The target is 6,7-dimethyl-8-ribityllumazine synthase from Bacteroidales.

Target sequence: MSTIDHVTSSYHSEVPAAEGLRIGIAVAEWNSNITEALLEGAKSVLHARGAAEVVIFRVPGAFELVNASARLRAQGVDAVIAIGCVVRGDTAHFDYICQGVTSGLSVLNAQPVIVESKEPRYVPVIFGVLTTEDMGQAEERAGGRLGNKGVEAAETALKMCRPVCIIEK

Starting binder: NIERWLAGSDLSAAQKLLRLMRYVDKVEASLPPEERKKFRKRYSPIFRKYYEEYERERERRRRRR

All structures and binding outcomes here are predictions from modelled complexes, not measurements.

## Step 1: position 21

Q: Would you expect M21->N in the binder to destabilise the complex?

A: No, it is likely stabilised. In binder helix 2, M21 lies against the target's E40, K43, S44 and H47. The smaller, polar asparagine hydrogen-bonds to E40 and S44, which may suit this polar patch, though the binder also shifts. This becomes the baseline.

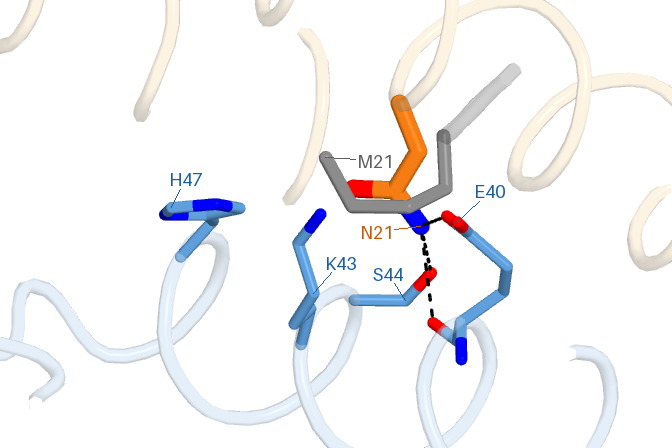
M21->N near target E40, K43, S44 and H47, with the old side chain gray, the new one orange and target residues blue. These views use one predicted model apiece and draw its polar contacts as dashes; some don't hold up in repeat predictions, and the text doesn't count them.

## Step 2: positions 1, 14, 44 and 65

Q: What does N1->S + A14->L + S44->R + R65->Q do to the interaction?

A: It is predicted to tighten. In helix 3, binder position 44 trades a hydrogen bond to the target's H47 backbone for a salt bridge with E19 and contact with G50. Binder L14 newly reaches target G143, G147 and N148, while the chain ends make no lasting contact. Either new anchor could help, and all four swaps enter the baseline.

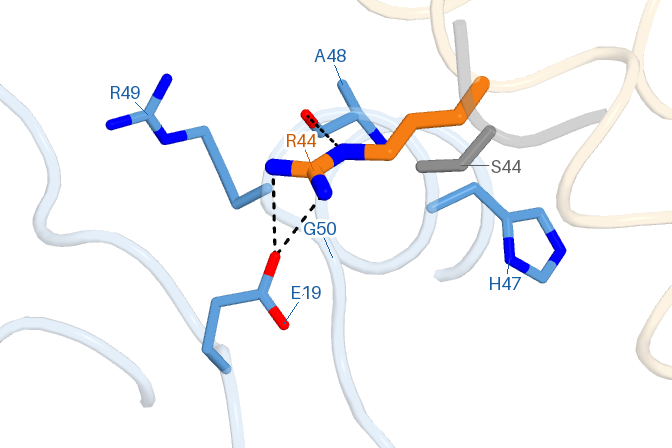
S44->R near target E19, H47 and G50.

## Step 3: positions 22, 54 and 58

Q: Does R22->Y + Y54->W + R58->H enhance affinity over the baseline?

A: No, predicted affinity is greatly diminished, and the model finds no reliable placement. The swaps remove the arginines paired with target E40 and E155 and enlarge the ring beside target V151. Any of these could be responsible.

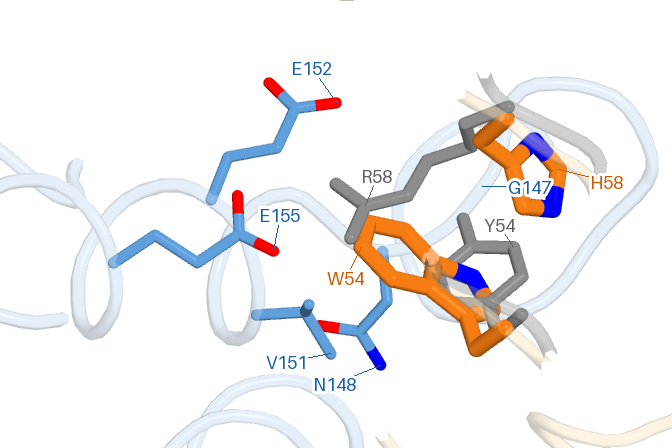
Y54->W + R58->H near target V151 and E155.

## Step 4: positions 21, 22 and 59

Q: Is N21->D + R22->M + E59->Y worse at binding than the baseline?

A: Yes, it is predicted to be worse. Binder D21 hydrogen-bonds to target H47 but puts negative charge beside E40, just as M22 gives up the salt bridge there. Repulsion is a plausible cause. Binder Y59 only grazes target Y11.

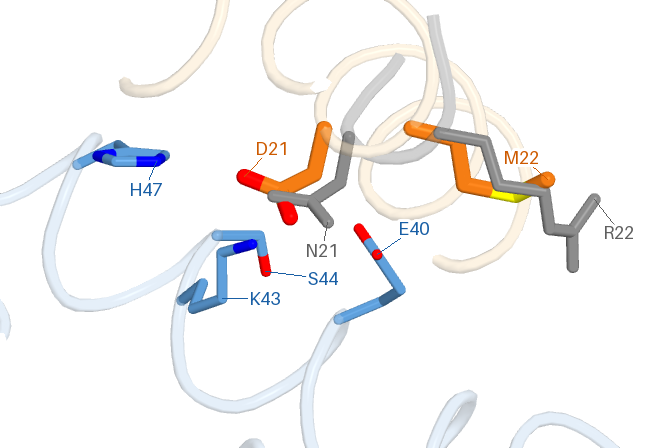
N21->D + R22->M near target E40, K43 and H47.

## Step 5: positions 37, 51, 58 and 63

Q: Suppose K37->V + Y51->F + R58->S + R63->M were introduced. What would happen to binding?

A: It would probably weaken sharply, and no dependable pose emerges. In the baseline, binder Y51 hydrogen-bonds to target E155 and R58 pairs with its charge. Phenylalanine lacks the hydroxyl and serine the charge, so E155 may lose these partners together.

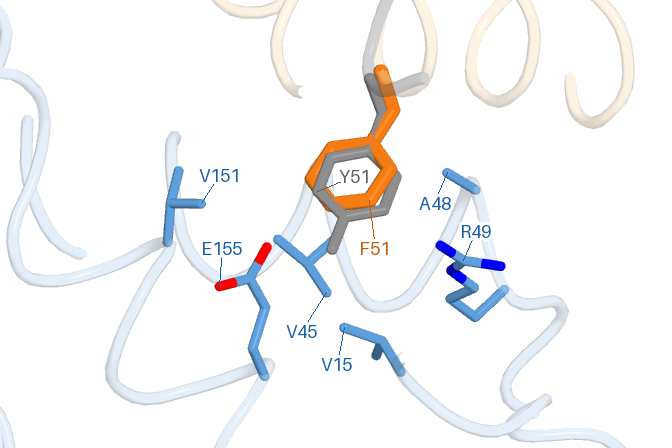
Y51->F near target V45, A48, R49 and E155.

## Step 6: positions 18, 44, 47 and 64

Q: Is binding preserved with L18->G + R44->M + F47->K + R64->F?

A: No, predicted binding is much reduced. Binder M44 cannot pair with target E19, and K47 replaces a ring resting on target S44, H47 and A48 with a hydrogen bond to H47. Glycine at binder position 18 gives up most contact with target E40 and may loosen helix 2.

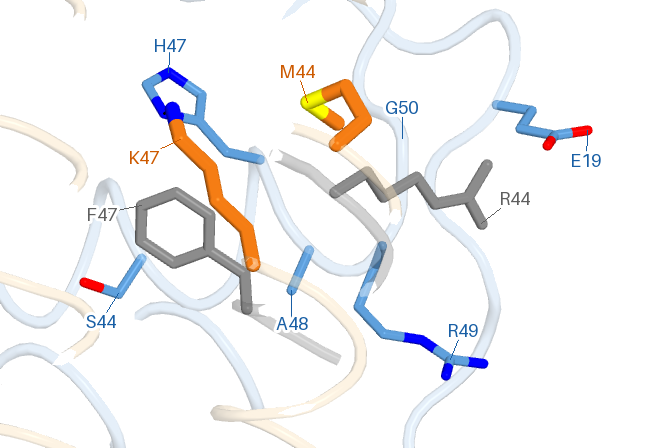
R44->M + F47->K near target E19, S44, H47 and A48.

## Step 7: position 44

Q: Would you expect R44->L to destabilise the complex?

A: Yes, it is likely destabilised a great deal. Leucine touches target A48 but leaves E19 and G50 behind. This lone swap suggests that arginine's reach and charge matter here, and that they contributed in step 2.

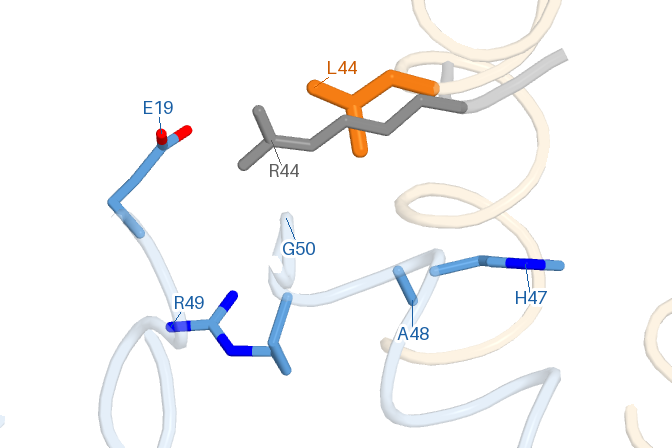
R44->L near target E19, A48 and G50.

## Step 8: positions 14, 17, 60 and 64

Q: What does L14->Y + L17->I + R60->S + R64->Q do to the interaction?

A: It loosens considerably in the prediction. Binder Y14 hydrogen-bonds to target N148 but misses G147. Binder I17 still touches target S44, without the backbone hydrogen bond that L17 makes, and the bridge from binder R22 to target E40 disappears. The replaced arginines had no lasting contacts, so disturbance of helix 2 is a plausible cause.

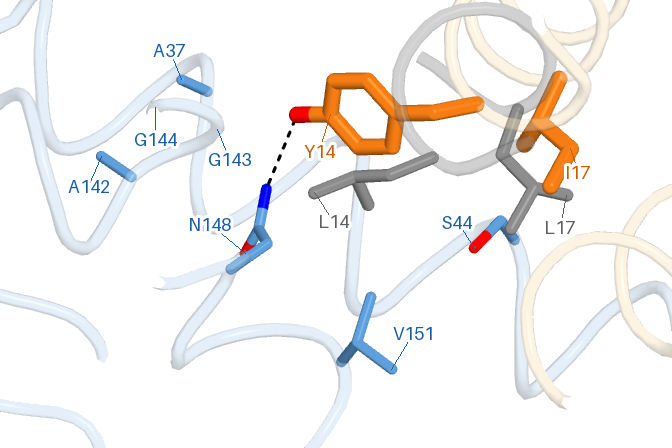
L14->Y + L17->I near target S44, G143 and N148.

## Step 9: position 54

Q: Does Y54->A enhance affinity over the baseline?

A: No, computed affinity falls steeply. The tyrosine in binder helix 3 covers target V151, which alanine is too short to reach. Binder L14 also loses part of its contact, so the ring may both bury a hydrophobic patch and steady the arrangement nearby.

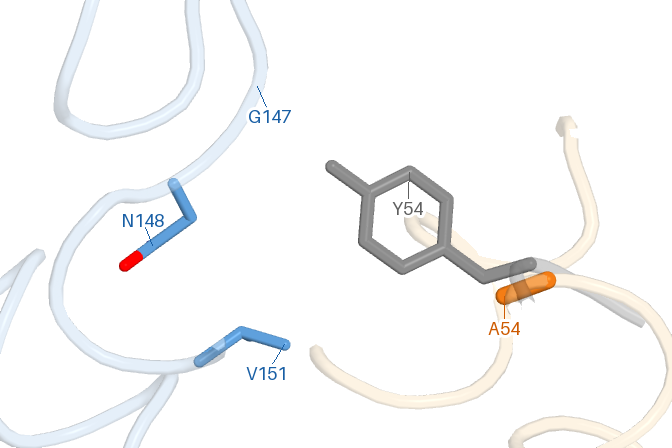
Y54->A near target G147, N148 and V151.

## Step 10: positions 17, 18, 39 and 47

Q: Is L17->F + L18->I + F39->V + F47->L worse at binding than the baseline?

A: Yes, far worse by prediction. The bulkier binder F17 spreads across target S44, V45 and A48, and I18 adds contact with target G41. However, the binder shifts, L47 loses touch with the target, and R22 parts from target E40. The new ring may force that shift, though no swap is isolated.

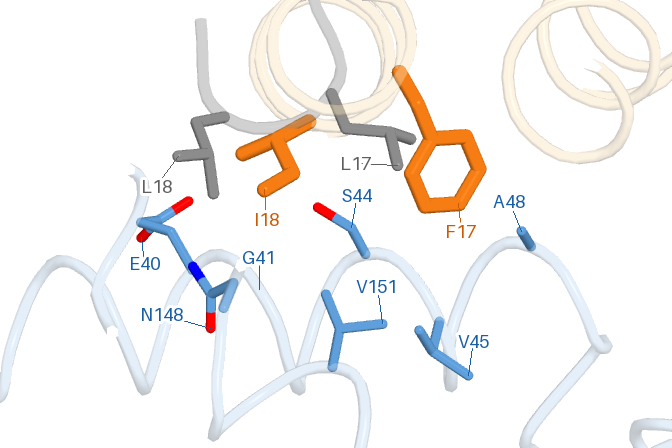
L17->F + L18->I near target E40, G41, S44, V45 and A48.

## Step 11: positions 17, 54 and 58

Q: Suppose L17->E + Y54->W + R58->Y were introduced. What would happen to binding?

A: It would probably weaken greatly, and the model cannot place the binder with confidence. A charge replaces the leucine against target S44, the ring at V151 grows, and the salt bridge to E155 becomes impossible. As in step 3, tryptophan's own effect remains unknown.

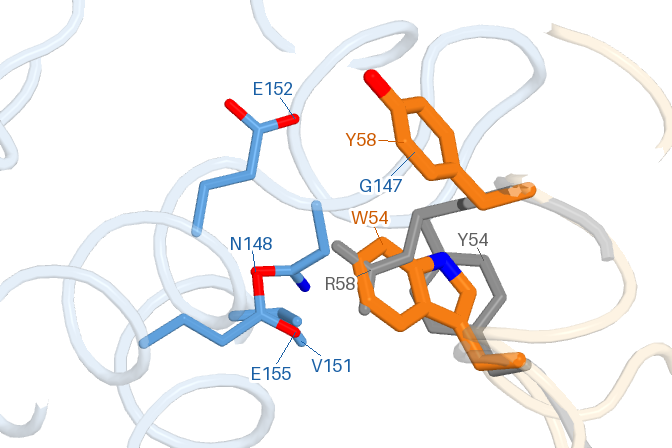
Y54->W + R58->Y near target V151 and E155, with the variant laid onto the earlier design's pose.

## Step 12: position 58

Q: Is binding preserved with R58->A?

A: No, it is predicted to drop sharply. Alanine makes no lasting contact where arginine bridged to target E155. Little else changes, so the charge pair appears important, and its loss could help explain steps 3, 5 and 11.

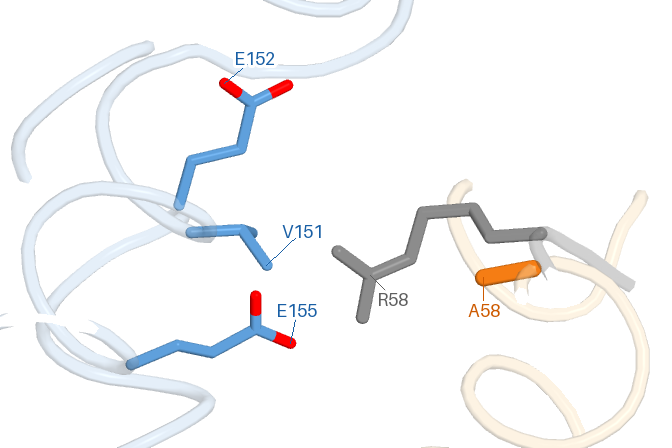
R58->A near target V151, E152 and E155.

## Step 13: position 22

Q: Would you expect R22->M to destabilise the complex?

A: Yes, it is likely much less stable. Methionine merely brushes target E40, and binder D25 now sits near that acid. Arginine probably helps offset the negative charges here. New hydrogen bonds from binder N21 apparently do not compensate.

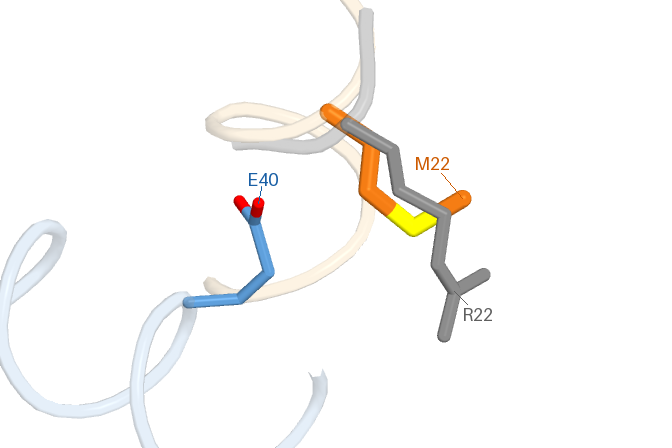
R22->M near target E40.

## Step 14: positions 51, 59 and 63

Q: What does Y51->N + E59->H + R63->Q do to the interaction?

A: It is predicted to loosen greatly. Binder N51 hydrogen-bonds to target R49 and E155 and touches A48, but no longer reaches V45. The other positions had little contact to lose, which suggests that hydrogen bonds cannot replace tyrosine's broad ring.

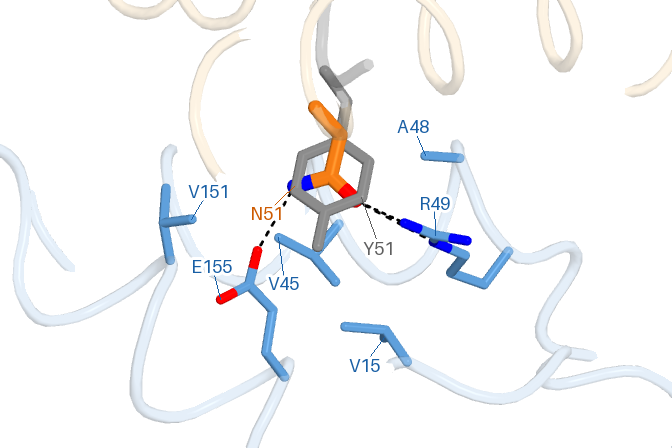
Y51->N near target V45, A48, R49 and E155.

## Step 15: positions 17, 22 and 52

Q: Does L17->F + R22->M + E52->L enhance affinity over the baseline?

A: No, modelled affinity is far lower, with no trustworthy pose. R22->M was already costly alone, and phenylalanine may crowd target S44. Binder E52 had only fleeting contact with target R49.

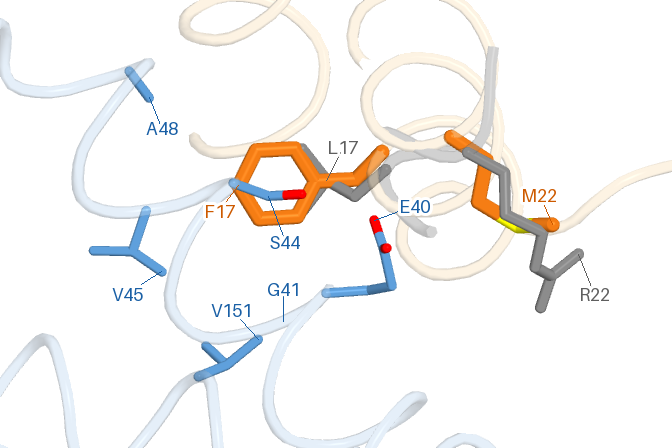
L17->F + R22->M near target E40 and S44.

## Step 16: positions 25, 56, 58 and 59

Q: Is D25->E + R56->Y + R58->N + E59->N worse at binding than the baseline?

A: Yes, it is expected to be much worse. Binder E25 keeps the salt bridge with target K43, Y56 stays clear of the target, and N59 skims target H12. Binder N58 loses target E155, the likeliest cause given step 12.

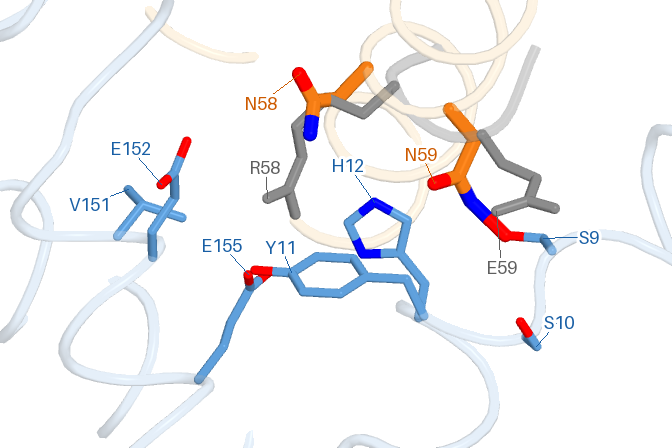
R58->N + E59->N near target H12 and E155.

## Step 17: position 17

Q: Suppose L17->V were introduced. What would happen to binding?

A: It would probably weaken a lot. Valine still touches target S44, but the backbone hydrogen bond goes, and binder L14 and N21 lose some contact. Like isoleucine, valine branches next to the backbone and suits helices less well than leucine, which may explain so large an effect.

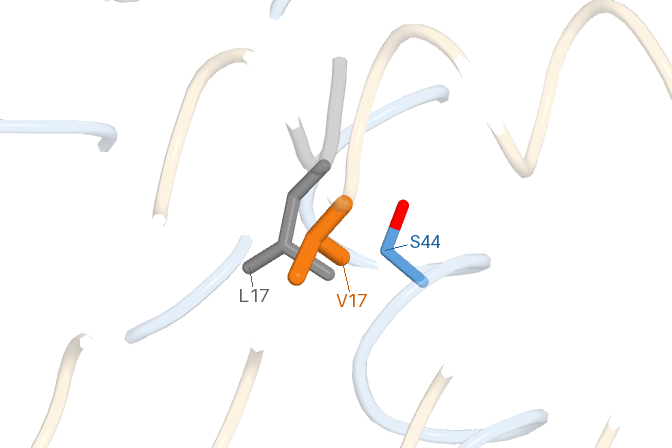
L17->V near target S44.

## Step 18: positions 44, 56 and 59

Q: Is binding preserved with R44->S + R56->T + E59->P?

A: No, predicted binding is greatly reduced. Serine at binder position 44 gives up target E19 and G50 and only brushes H47, and the binder moves. This agrees with step 7, although proline may also kink helix 3.

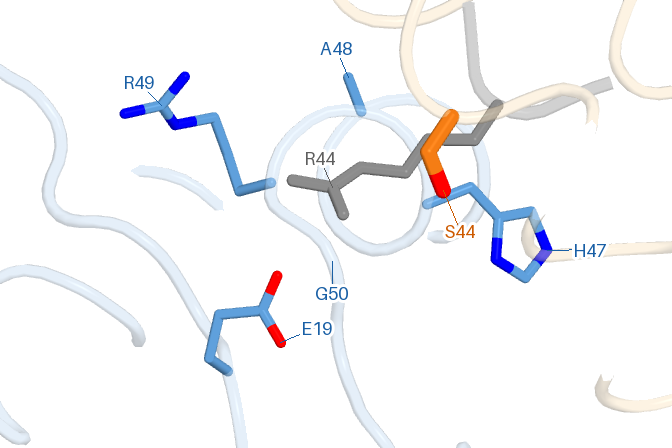
R44->S near target E19, H47 and G50.

## Step 19: positions 5, 18 and 47

Q: Would you expect W5->I + L18->I + F47->L to destabilise the complex?

A: No, it is likely stabilised, and these swaps join the baseline. Binder I18 moves from target E40 to G41, L47 rests on target H47 and A48, and I5 in helix 1 makes no lasting contact. Binder N21 gains contact with target S44 and H47, while L14 loses its contacts. The contacts do not clearly explain the gain. I18 and L47 also appeared in step 10, so their value seems to depend on the accompanying swaps.

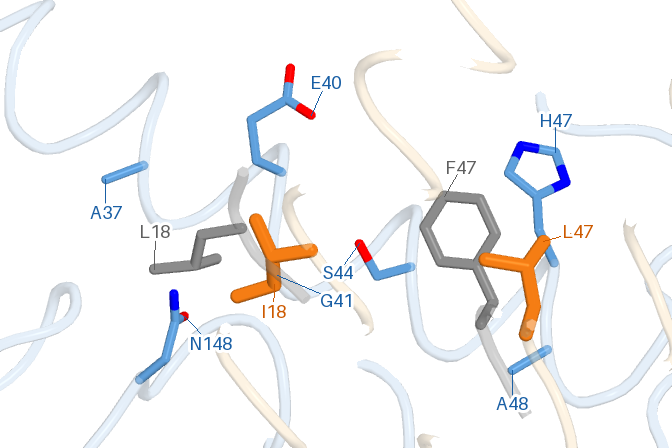
L18->I + F47->L near target E40, G41, H47 and A48.

## What the target wants

The best design comes from step 19 and keeps the swaps from steps 1, 2 and 19. It is predicted to bind far better than the start, with a confidently modelled interface.

Final binder: SIERILAGSDLSALQKLIRLNRYVDKVEASLPPEERKKFRKRYRPILRKYYEEYERERERRRRRQ

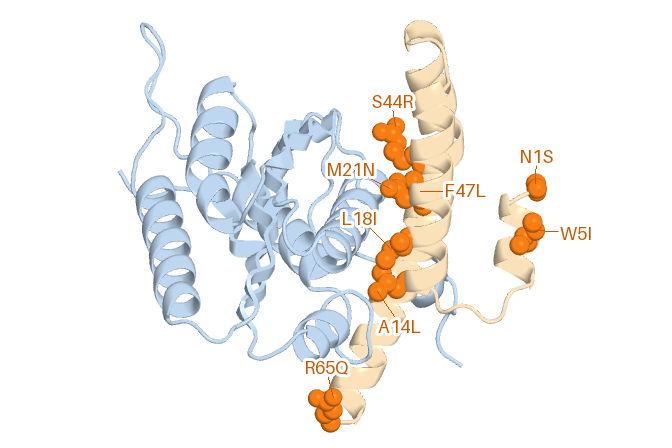
The final complex, with the target pale blue, the binder pale orange and side chains that differ from the start as orange spheres.

On binder helix 3, the predictions favor arginines at 44 and 58 to pair with target E19 and E155. They favor tyrosine at 51, covering target V45, A48 and R49 while hydrogen-bonding to E155, and at 54, covering V151. Leucine at binder position 47 can suffice against target H47 and A48.

On helix 2, they favor leucine at 17 and a small, neutral, polar residue at 21, both against target S44. Binder I18 sits against target G41, and D25 pairs with K43. R22 is worth keeping, although its bridge to target E40 is absent from the final model.

The predictions argue against removing those arginines, shrinking the tyrosines, replacing binder L17, or adding negative charge beside target E40.